Minibinder design against a bacterial DUF4365 domain-containing protein

A phenylalanine on one of the target's strands marks this site, with side chains from two strands of the starting minibinder converging on its ring. The target is a bacterial DUF4365 domain-containing protein, and the binder has 68 residues. All structures and binding effects here are computed, not measured, and may be mistaken.

Target sequence: MDTSQLEHIAEDHICSRLQQHGILVAKPKFDILGTDLLAFTDMKDGIKFCRIQSKGRSLLSSASSNVTIAKNHVSSGFIVFLYLVFCESDQRLYVFFESDIQQWSTNSKQKEYKLSISATTAKENLKHYEYDASKGKLIKAVIANAEASGEFHRLIYGCVSATLPPMVGAAFGTVINQND

Starting binder: MFYVHIEYKLKENEGEPANHFLVFPNLKNDEEAEEKEKEIKEALTKRLEKLGFEVEFVEVSAQPVEFL

Here is the predicted structure of the unmutated complex.
């Protein structure tokens, strides 16, 4: 029950599910801010993408588990997948968007989001987050609306976004935490 | 292709640094990536200062990324 091995298995499942929806998947060489995979709809100029963190957990020999995500990992276009093993014949893939993650509990230091998972209640409590074709469409929508990346690119190269005023620096610090 | 992380902080901002990510599909090697890192750091710093902000730091780090 190695969570690292489960997370690699989860990446394979995530990649397969996304590719079935025509989503391109890439893997960064090094983890920065919890990014295991990148997802794209196309590679045209003004590249839009989302960041994916893969989590794997097993309930085979444990009645409970948890998933933690550092708050500074979470931004517009960040998605968490959870591969959850209930038994050898029952593994499920769940997806959490930014607004879903923000509803998780926080630890006493307020630096992490935490999802508590119980073997007896997980299927009911997580049923709305289970991956299906409608989630693939939502991921495409998240990629299409990756405004923070496009907005920041325009700031760097002198193209000002119509949605933000020239006070972008102060808004950047605030917008990353709010524009989700 | 390269995946680029940008971290910056303004002196007037007491919160966490801002983080941004870009992808450059046409960068071919580490040398081109390092040139892009310098370009972004200089451009962002200059742009923020032109807008009237005091920049505490800008850090830019590029890494390769491969399609699965």
């Amino acid at each position: 029950m190695d969570t690292s091995q489960l997370e690699h298995i989860a990446e394979d499942h995530i990649c397969s599910r996304l590719q079935q929806h025509g989503i391109l998947v890439a893997k960064p060489k090094f983890d920065i801010l919890g990014t295991d995979l990148l997802a794209f709809t196309d590679m045209k100029d003004g590249i839009k993408f989302c960041r994916i963190q893969s989590k794997g957990r097993s309930l085979l020999s444990s009645a409970s588990s948890n998933v933690t995500i550092a708050k500074n990992h979470v931004s517009s276009g960040f998605i968490v997948f959870l591969y959850l093993v209930f038994c050898e014949s029952d593994q499920r893939l769940y997806v959490f968007f930014e607004s879903d993650i923000q509803q998780w509990s926080t630890n006493s230091k307020q630096k992490e989001y935490k999802l508590s998972i119980s073997a007896t209640t997980a299927k009911e409590n997580l049923k709305h987050y289970e991956y299906d074709a409608s989630k693939g469409k939502l991921i495409k929508a998240v990629i299409a609306n990756a405004e923070a990346s496009g907005e920041f690119h325009r700031l760097i190269y002198g193209c000002v976004s119509a949605t933000l005023p020239p006070m972008v620096g102060a808004a950047f610090g605030t917008v990353i935490n709010q524009n989700d | 292709m390269f995946y680029v992380h940008i971290e910056y902080k303004l002196k007037e901002n007491e919160g966490e640094p801002a983080n941004h990510f870009l992808v450059f599909p046409n960068l071919k090697n580490d040398e081109e990536a390092e040139e892009k890192e310098k370009e972004i750091k200089e451009a962002l710093t200059k742009r923020l200062e032109k807008l009237g902000f005091e920049v505490e730091f800008v850090e830019v780090s590029a890494q390769p990324v491969e399609f699965l």

That phenylalanine is target F49, met by binder Y3, F21 and V23. The binder's third strand runs along target V25 to F30, and its helix lies against target L155 and I156. Each design applies its edits to the current lead, initially the starting binder. Edits always refer to binder residues.

The predicted verdict on F21L/E66K/L68K is much worse binding. In the lead, F21 on the second strand covers target I32, L33, F49 and R51. Binder E66 and L68 form backbone hydrogen bonds with target K27 and V25, and L68 also rests against target C15 and K27. The variant cannot be placed reliably. Two new lysines near target K27 may be repelled, but the smaller side chain at 21 could also contribute.

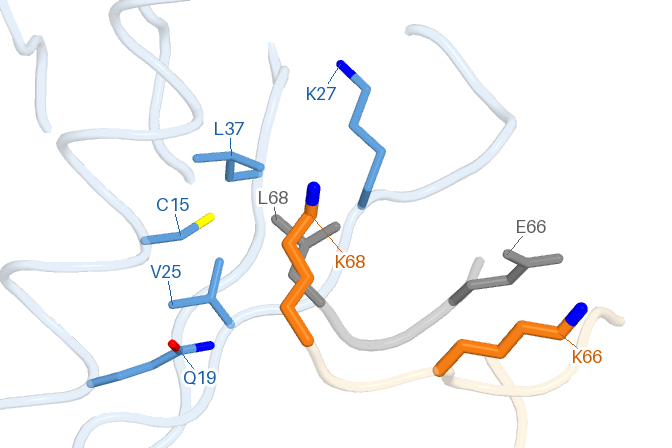
Binder edits L68K and E66K near target C15, Q19, V25 and K27, with old side chains gray, new ones orange and target residues blue. Only one of the repeated predictions is pictured each time, with dashes for its possible hydrogen bonds; the discussion ignores those that don't recur across predictions.

With Y3R/L48K/F53V, predicted affinity falls sharply. Binder Y3, on the first strand, sits among target P28, L38 and F49. Loop residue F53 touches target G169, while helix residue L48 has no regular partner. No dependable binding arrangement emerges. Arginine plausibly suits the greasy patch poorly, and losing L48 might disturb the binder's own fold.

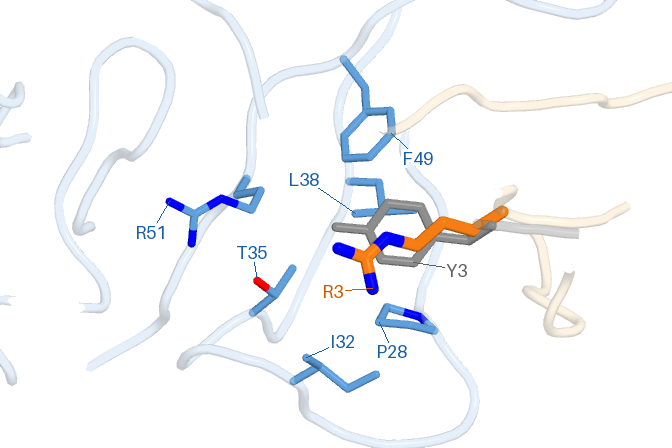
Binder edit Y3R beside target P28, L38, F49 and R51.

After L51I/F53Y/F67M, the binder is expected to match the current lead, which stays. On the third strand, methionine keeps F67's contacts with target A26 and M43 but loses L24 and F40. Binder I51 gives up a faint touch on target L155, and Y53 only grazes target V168. New contacts elsewhere, including binder V65 with target L38, may offset the losses.

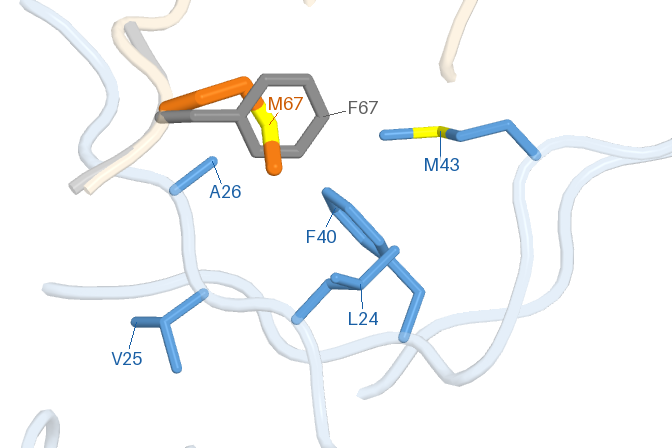
Binder edit F67M among target L24, A26, F40 and M43.

Carrying I6S/Y8H, the modelled complex appears as stable as the lead, and neither edit is kept. On the first strand, serine retains little of I6's contact with target F152, and histidine loses Y8's contact with target F172. The binder shifts position. Neither hydrophobic contact seems essential.

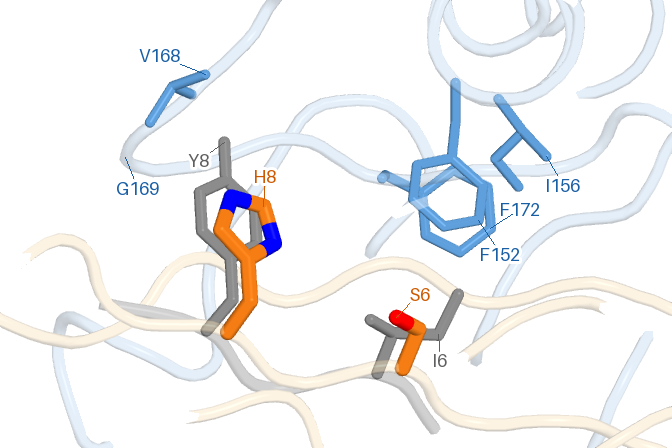
Binder edits Y8H and I6S near target F152 and F172.

The prediction for A18L/L22K/Q63M is impaired binding. On the third strand, Q63 hydrogen-bonds to the backbone of target K29 and F30. Methionine cannot replace those bonds, though it touches target P28, F30 and I32. On the second strand, K22 leans on target F152 and L18 finds no partner. As the binder shifts, its R47 also loses a hydrogen bond to target L155, so the missing polar contacts are a plausible cost.

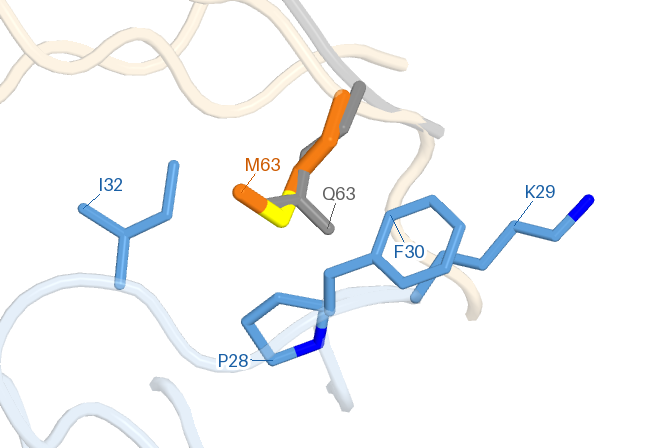
Binder edit Q63M beside target P28, K29, F30 and I32.

For N19T/F21P, the computed verdict is weaker binding. Both second-strand residues originally touch target L33, with F21 also reaching F49 and its neighbours. The variant's placement is too uncertain to read contacts from. Proline removes both an aromatic ring and a backbone NH, which may unsettle the strand.

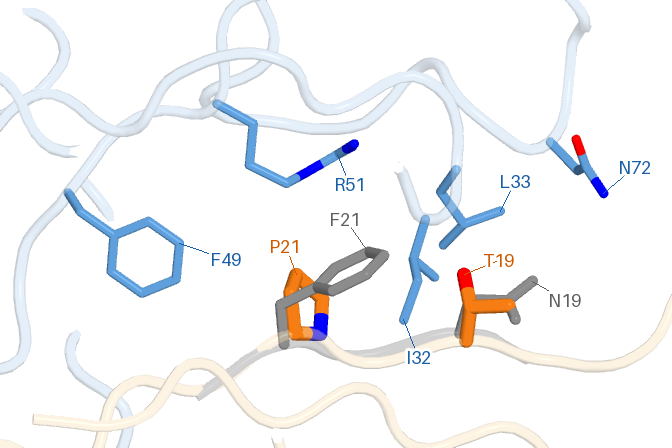
Binder edits F21P and N19T near target I32, L33, F49 and R51.

E16R/V23M/I40F leaves predicted affinity steady and is not carried forward. Methionine keeps V23's contacts with target F40, I47 and F49, and its backbone bonds to target S149. The new ring on the binder's helix meets target I156 and Y157 more fully. However, binder loop residue R16 lands near the like charge of target K111, so gains and costs may cancel in the shifted complex.

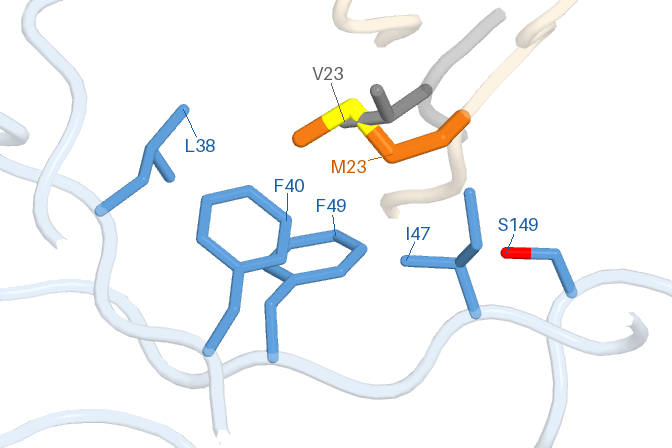
Binder edit V23M among target F40, I47, F49 and S149.

After Y3F/N13D/F53Y, the binder shows a predicted gain in affinity and becomes the current lead, with all three edits kept. Binder F3 retains target P28, L38 and F49 and adds T35. Loop residues D13 and Y53 make no lasting contact, so the touch on target G169 is gone. Dropping a hydroxyl in a largely nonpolar patch is a plausible benefit, though this design does not separate the edits.

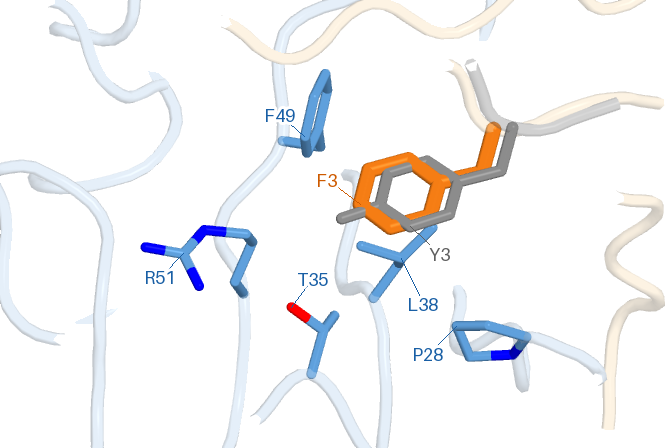
Binder edit Y3F among target P28, T35, L38 and F49.

With H20Q/F21P, the modelled complex appears less stable than the new lead. Binder Q20 still touches target F152, and P21 still reaches target L33, F49 and R51, although the binder moves. With the partners unchanged, the contacts do not explain the loss. Proline's smaller surface and constrained backbone may be responsible.

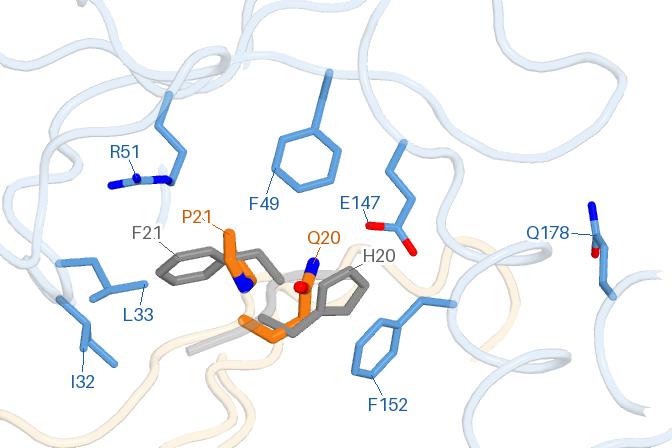
Binder edits F21P and H20Q near target L33, F49, R51 and F152.

Binding is predicted to be unaltered by D13E/K41A/Y53F, and the lead stands. Loop positions 13 and 53 and helix position 41 have no consistent target contact before or after. The result suggests that the hydroxyl of binder Y53 matters little.

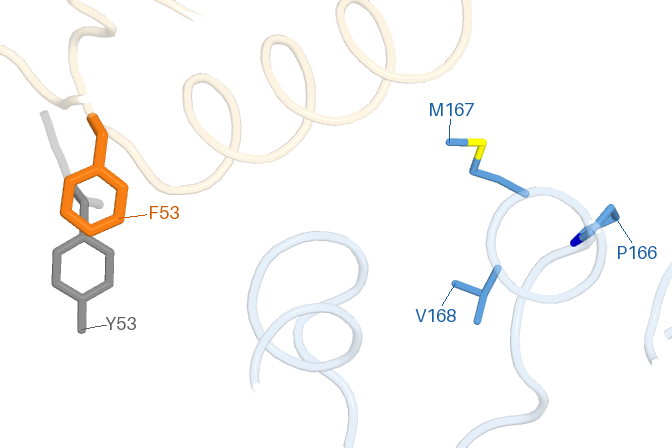
Binder edit Y53F near target P166, M167 and V168.

The computed verdict on R47F/L51I/E66D is steady binding, so these edits are left behind. On the helix, phenylalanine replaces R47's hydrogen bond to the target L155 backbone with nonpolar contact on the same residue, and I51 stays clear of the target. Binder D66 preserves the pairing with target K27 despite an overall shift, as suits a bond made through the backbone.

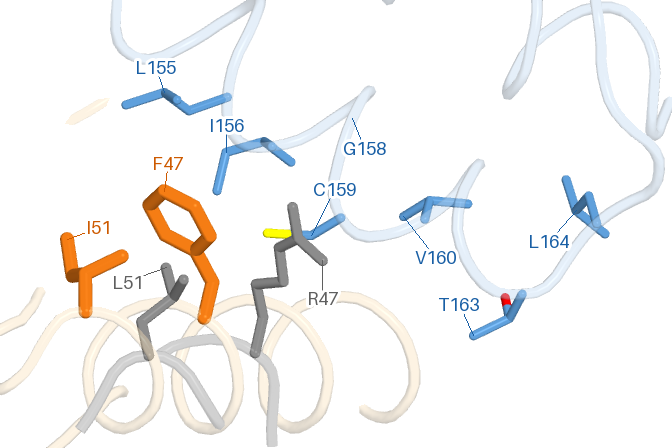
Binder edits R47F and L51I near target L155, I156 and G158.

Through F21E/I40M/L51W, the binder loses predicted affinity. Binder E21 keeps the ring's neighbours and forms a salt bridge with target R51. On the helix, M40 only brushes the target, while W51 reaches target L155, F172, V175 and Q178. Added contacts are not enough here. A carboxylate beside target L33 and F49 may cost more in lost hydration than the bridge returns.

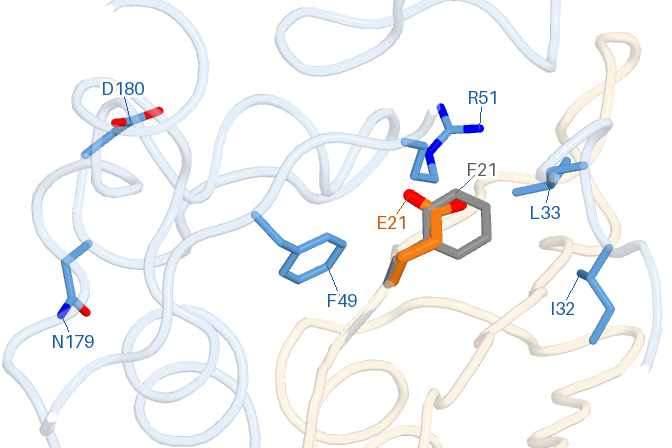
Binder edit F21E beside target L33, F49 and R51.

After F3Y/F67L, the binder is expected to bind less tightly than the lead. Binder Y3 has the same partners as F3, but L67 keeps only target F40 and M43, losing L24 and A26. The binder shifts, its E66 unpairs from target K27, and its H5 leaves target L33. Either edit could be behind the loss.

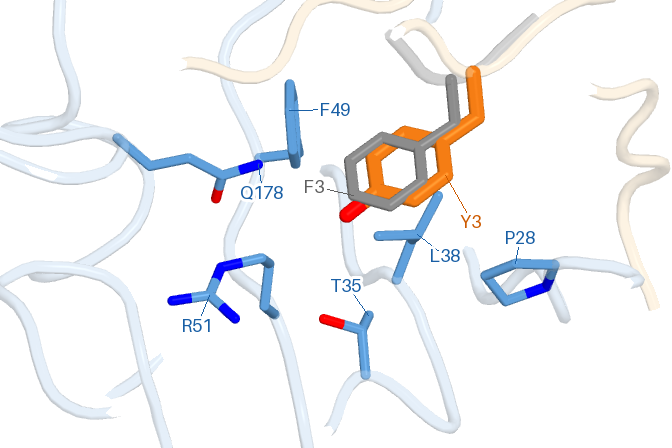
Binder edit F3Y among target P28, T35, L38 and F49.

Carrying E39D/F67H, the complex is modelled as less stable. On the helix, the shorter D39 keeps a hydrogen bond to target Y157 but no longer lies against it. Binder H67 touches only target L24, giving up A26, F40 and M43. A polar ring probably suits this hydrophobic pocket poorly, though the two effects are not separated.

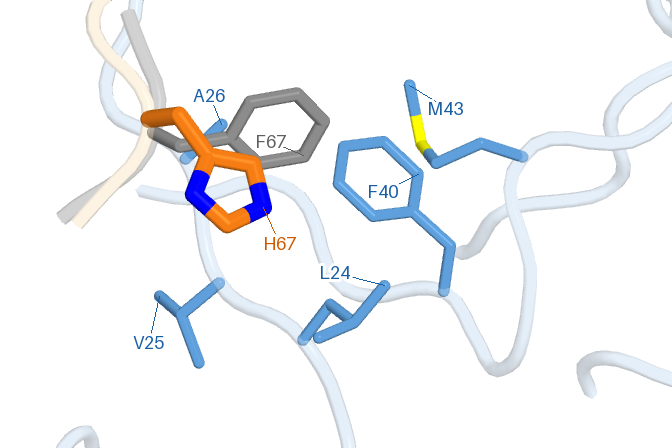
Binder edit F67H near target L24, A26, F40 and M43.

The prediction for F3Y/Y53F is reduced binding. Binder Y3 again keeps its partners while binder H5 loses target L33, and F53 picks up target L164. Since Y53F was tolerated in an earlier combination, the restored hydroxyl at position 3 is the likelier cause, perhaps because it is costly to bury.

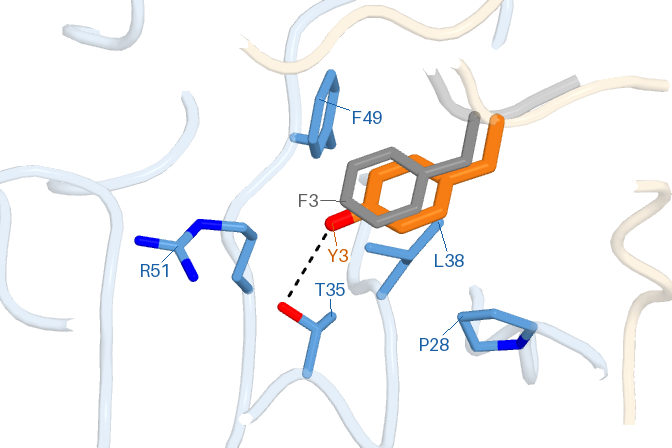
Binder edit F3Y beside target P28, L38, F49 and R51.

For H20D/Y53F, the predicted verdict is no real change, and the lead remains. The binder shifts, with D20 barely reaching target F152 and F53 making no stable contact. Histidine's hold on that target ring appears dispensable.

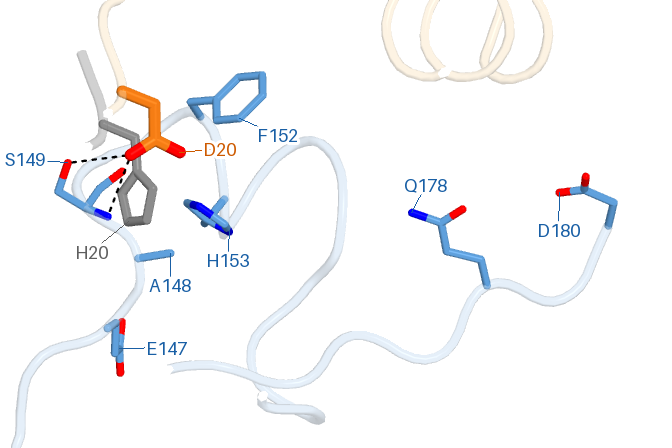
Binder edit H20D near target E147, S149 and F152.

With M1Q/E66P/F67I, predicted affinity drops steeply. At the binder's N-terminus, glutamine touches target M43 in place of F40. Binder I67 keeps target L24, F40 and M43 but loses A26. Binder P66 has no backbone NH to donate, and its pairing with target K27 disappears. Disruption of this strand edge is a likely contributor to the drop.

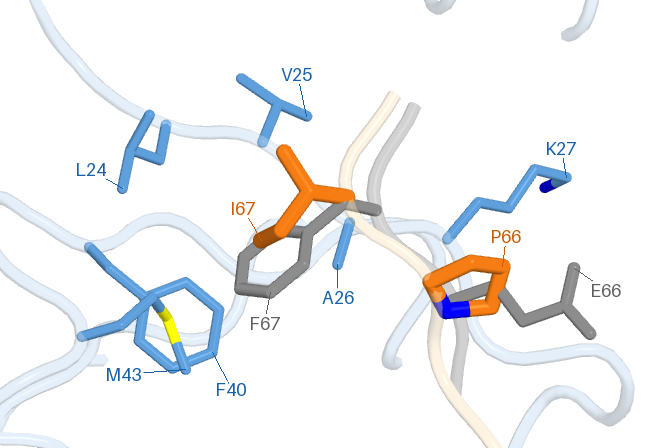
Binder edits F67I and E66P along target L24, A26, K27 and F40.

After H20R/Q63T, the binder shows a computed gain in affinity and becomes the current lead. Binder R20 keeps contact with target F152 and adds a salt bridge to target E147. Binder T63 retains a hydrogen bond to the target F30 backbone and touches F30 and I32, while giving up P28 and the bond to K29. The binder shifts, and its F3 now meets target I32. Charge pairing and threonine's preference for strands could both help, and neither edit can be credited alone.

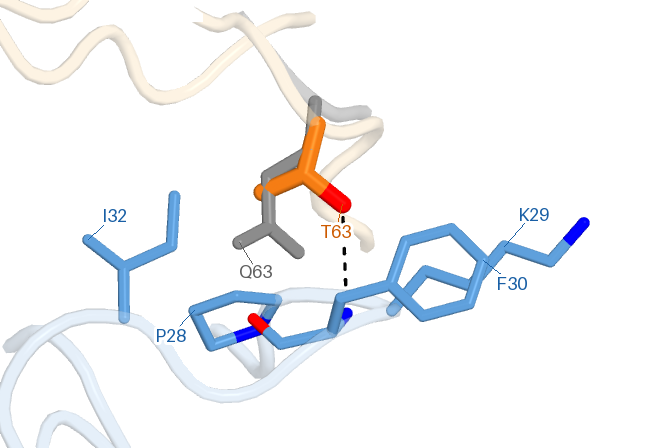
Binder edit Q63T beside target P28, K29, F30 and I32.

The best design overall carries Y3F/N13D/H20R/F53Y/Q63T. It is predicted to bind far better than the starting binder, and its interface is modelled with confidence.

Final binder: MFFVHIEYKLKEDEGEPANRFLVFPNLKNDEEAEEKEKEIKEALTKRLEKLGYEVEFVEVSATPVEFL

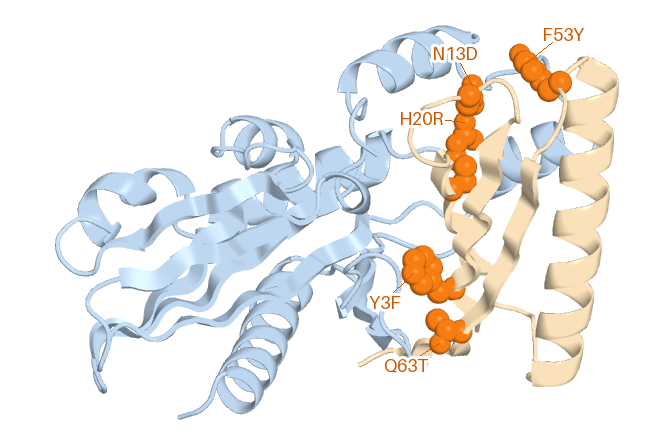
The whole final complex, with the target pale blue, the binder pale orange and side chains that differ from the start as orange spheres.

The predictions favor a hydrophobic centre around target F49, though most edits were tested in groups. At binder position 3 they favor phenylalanine over tyrosine, facing target P28, L38 and F49. They also favor phenylalanine at 21, since every design replacing it fares worse, and accept valine or methionine at 23. Binder position 67 suits phenylalanine against target L24, A26, F40 and M43, with methionine the only tolerated alternative among those tried.

Around that centre, the predictions favor intact backbone pairing from binder P64, E66 and L68 to target K29, K27 and V25. The best design adds arginine at 20 to reach target E147 and a small hydrogen-bonding side chain at 63 for the target F30 backbone. Binder positions 6, 8, 13, 41 and 47 appear more forgiving, as does the choice of phenylalanine or tyrosine at 53. The predictions argue against proline at 21 or 66, charged side chains at 3 or 21, histidine at 67, and lysines crowded near target K27.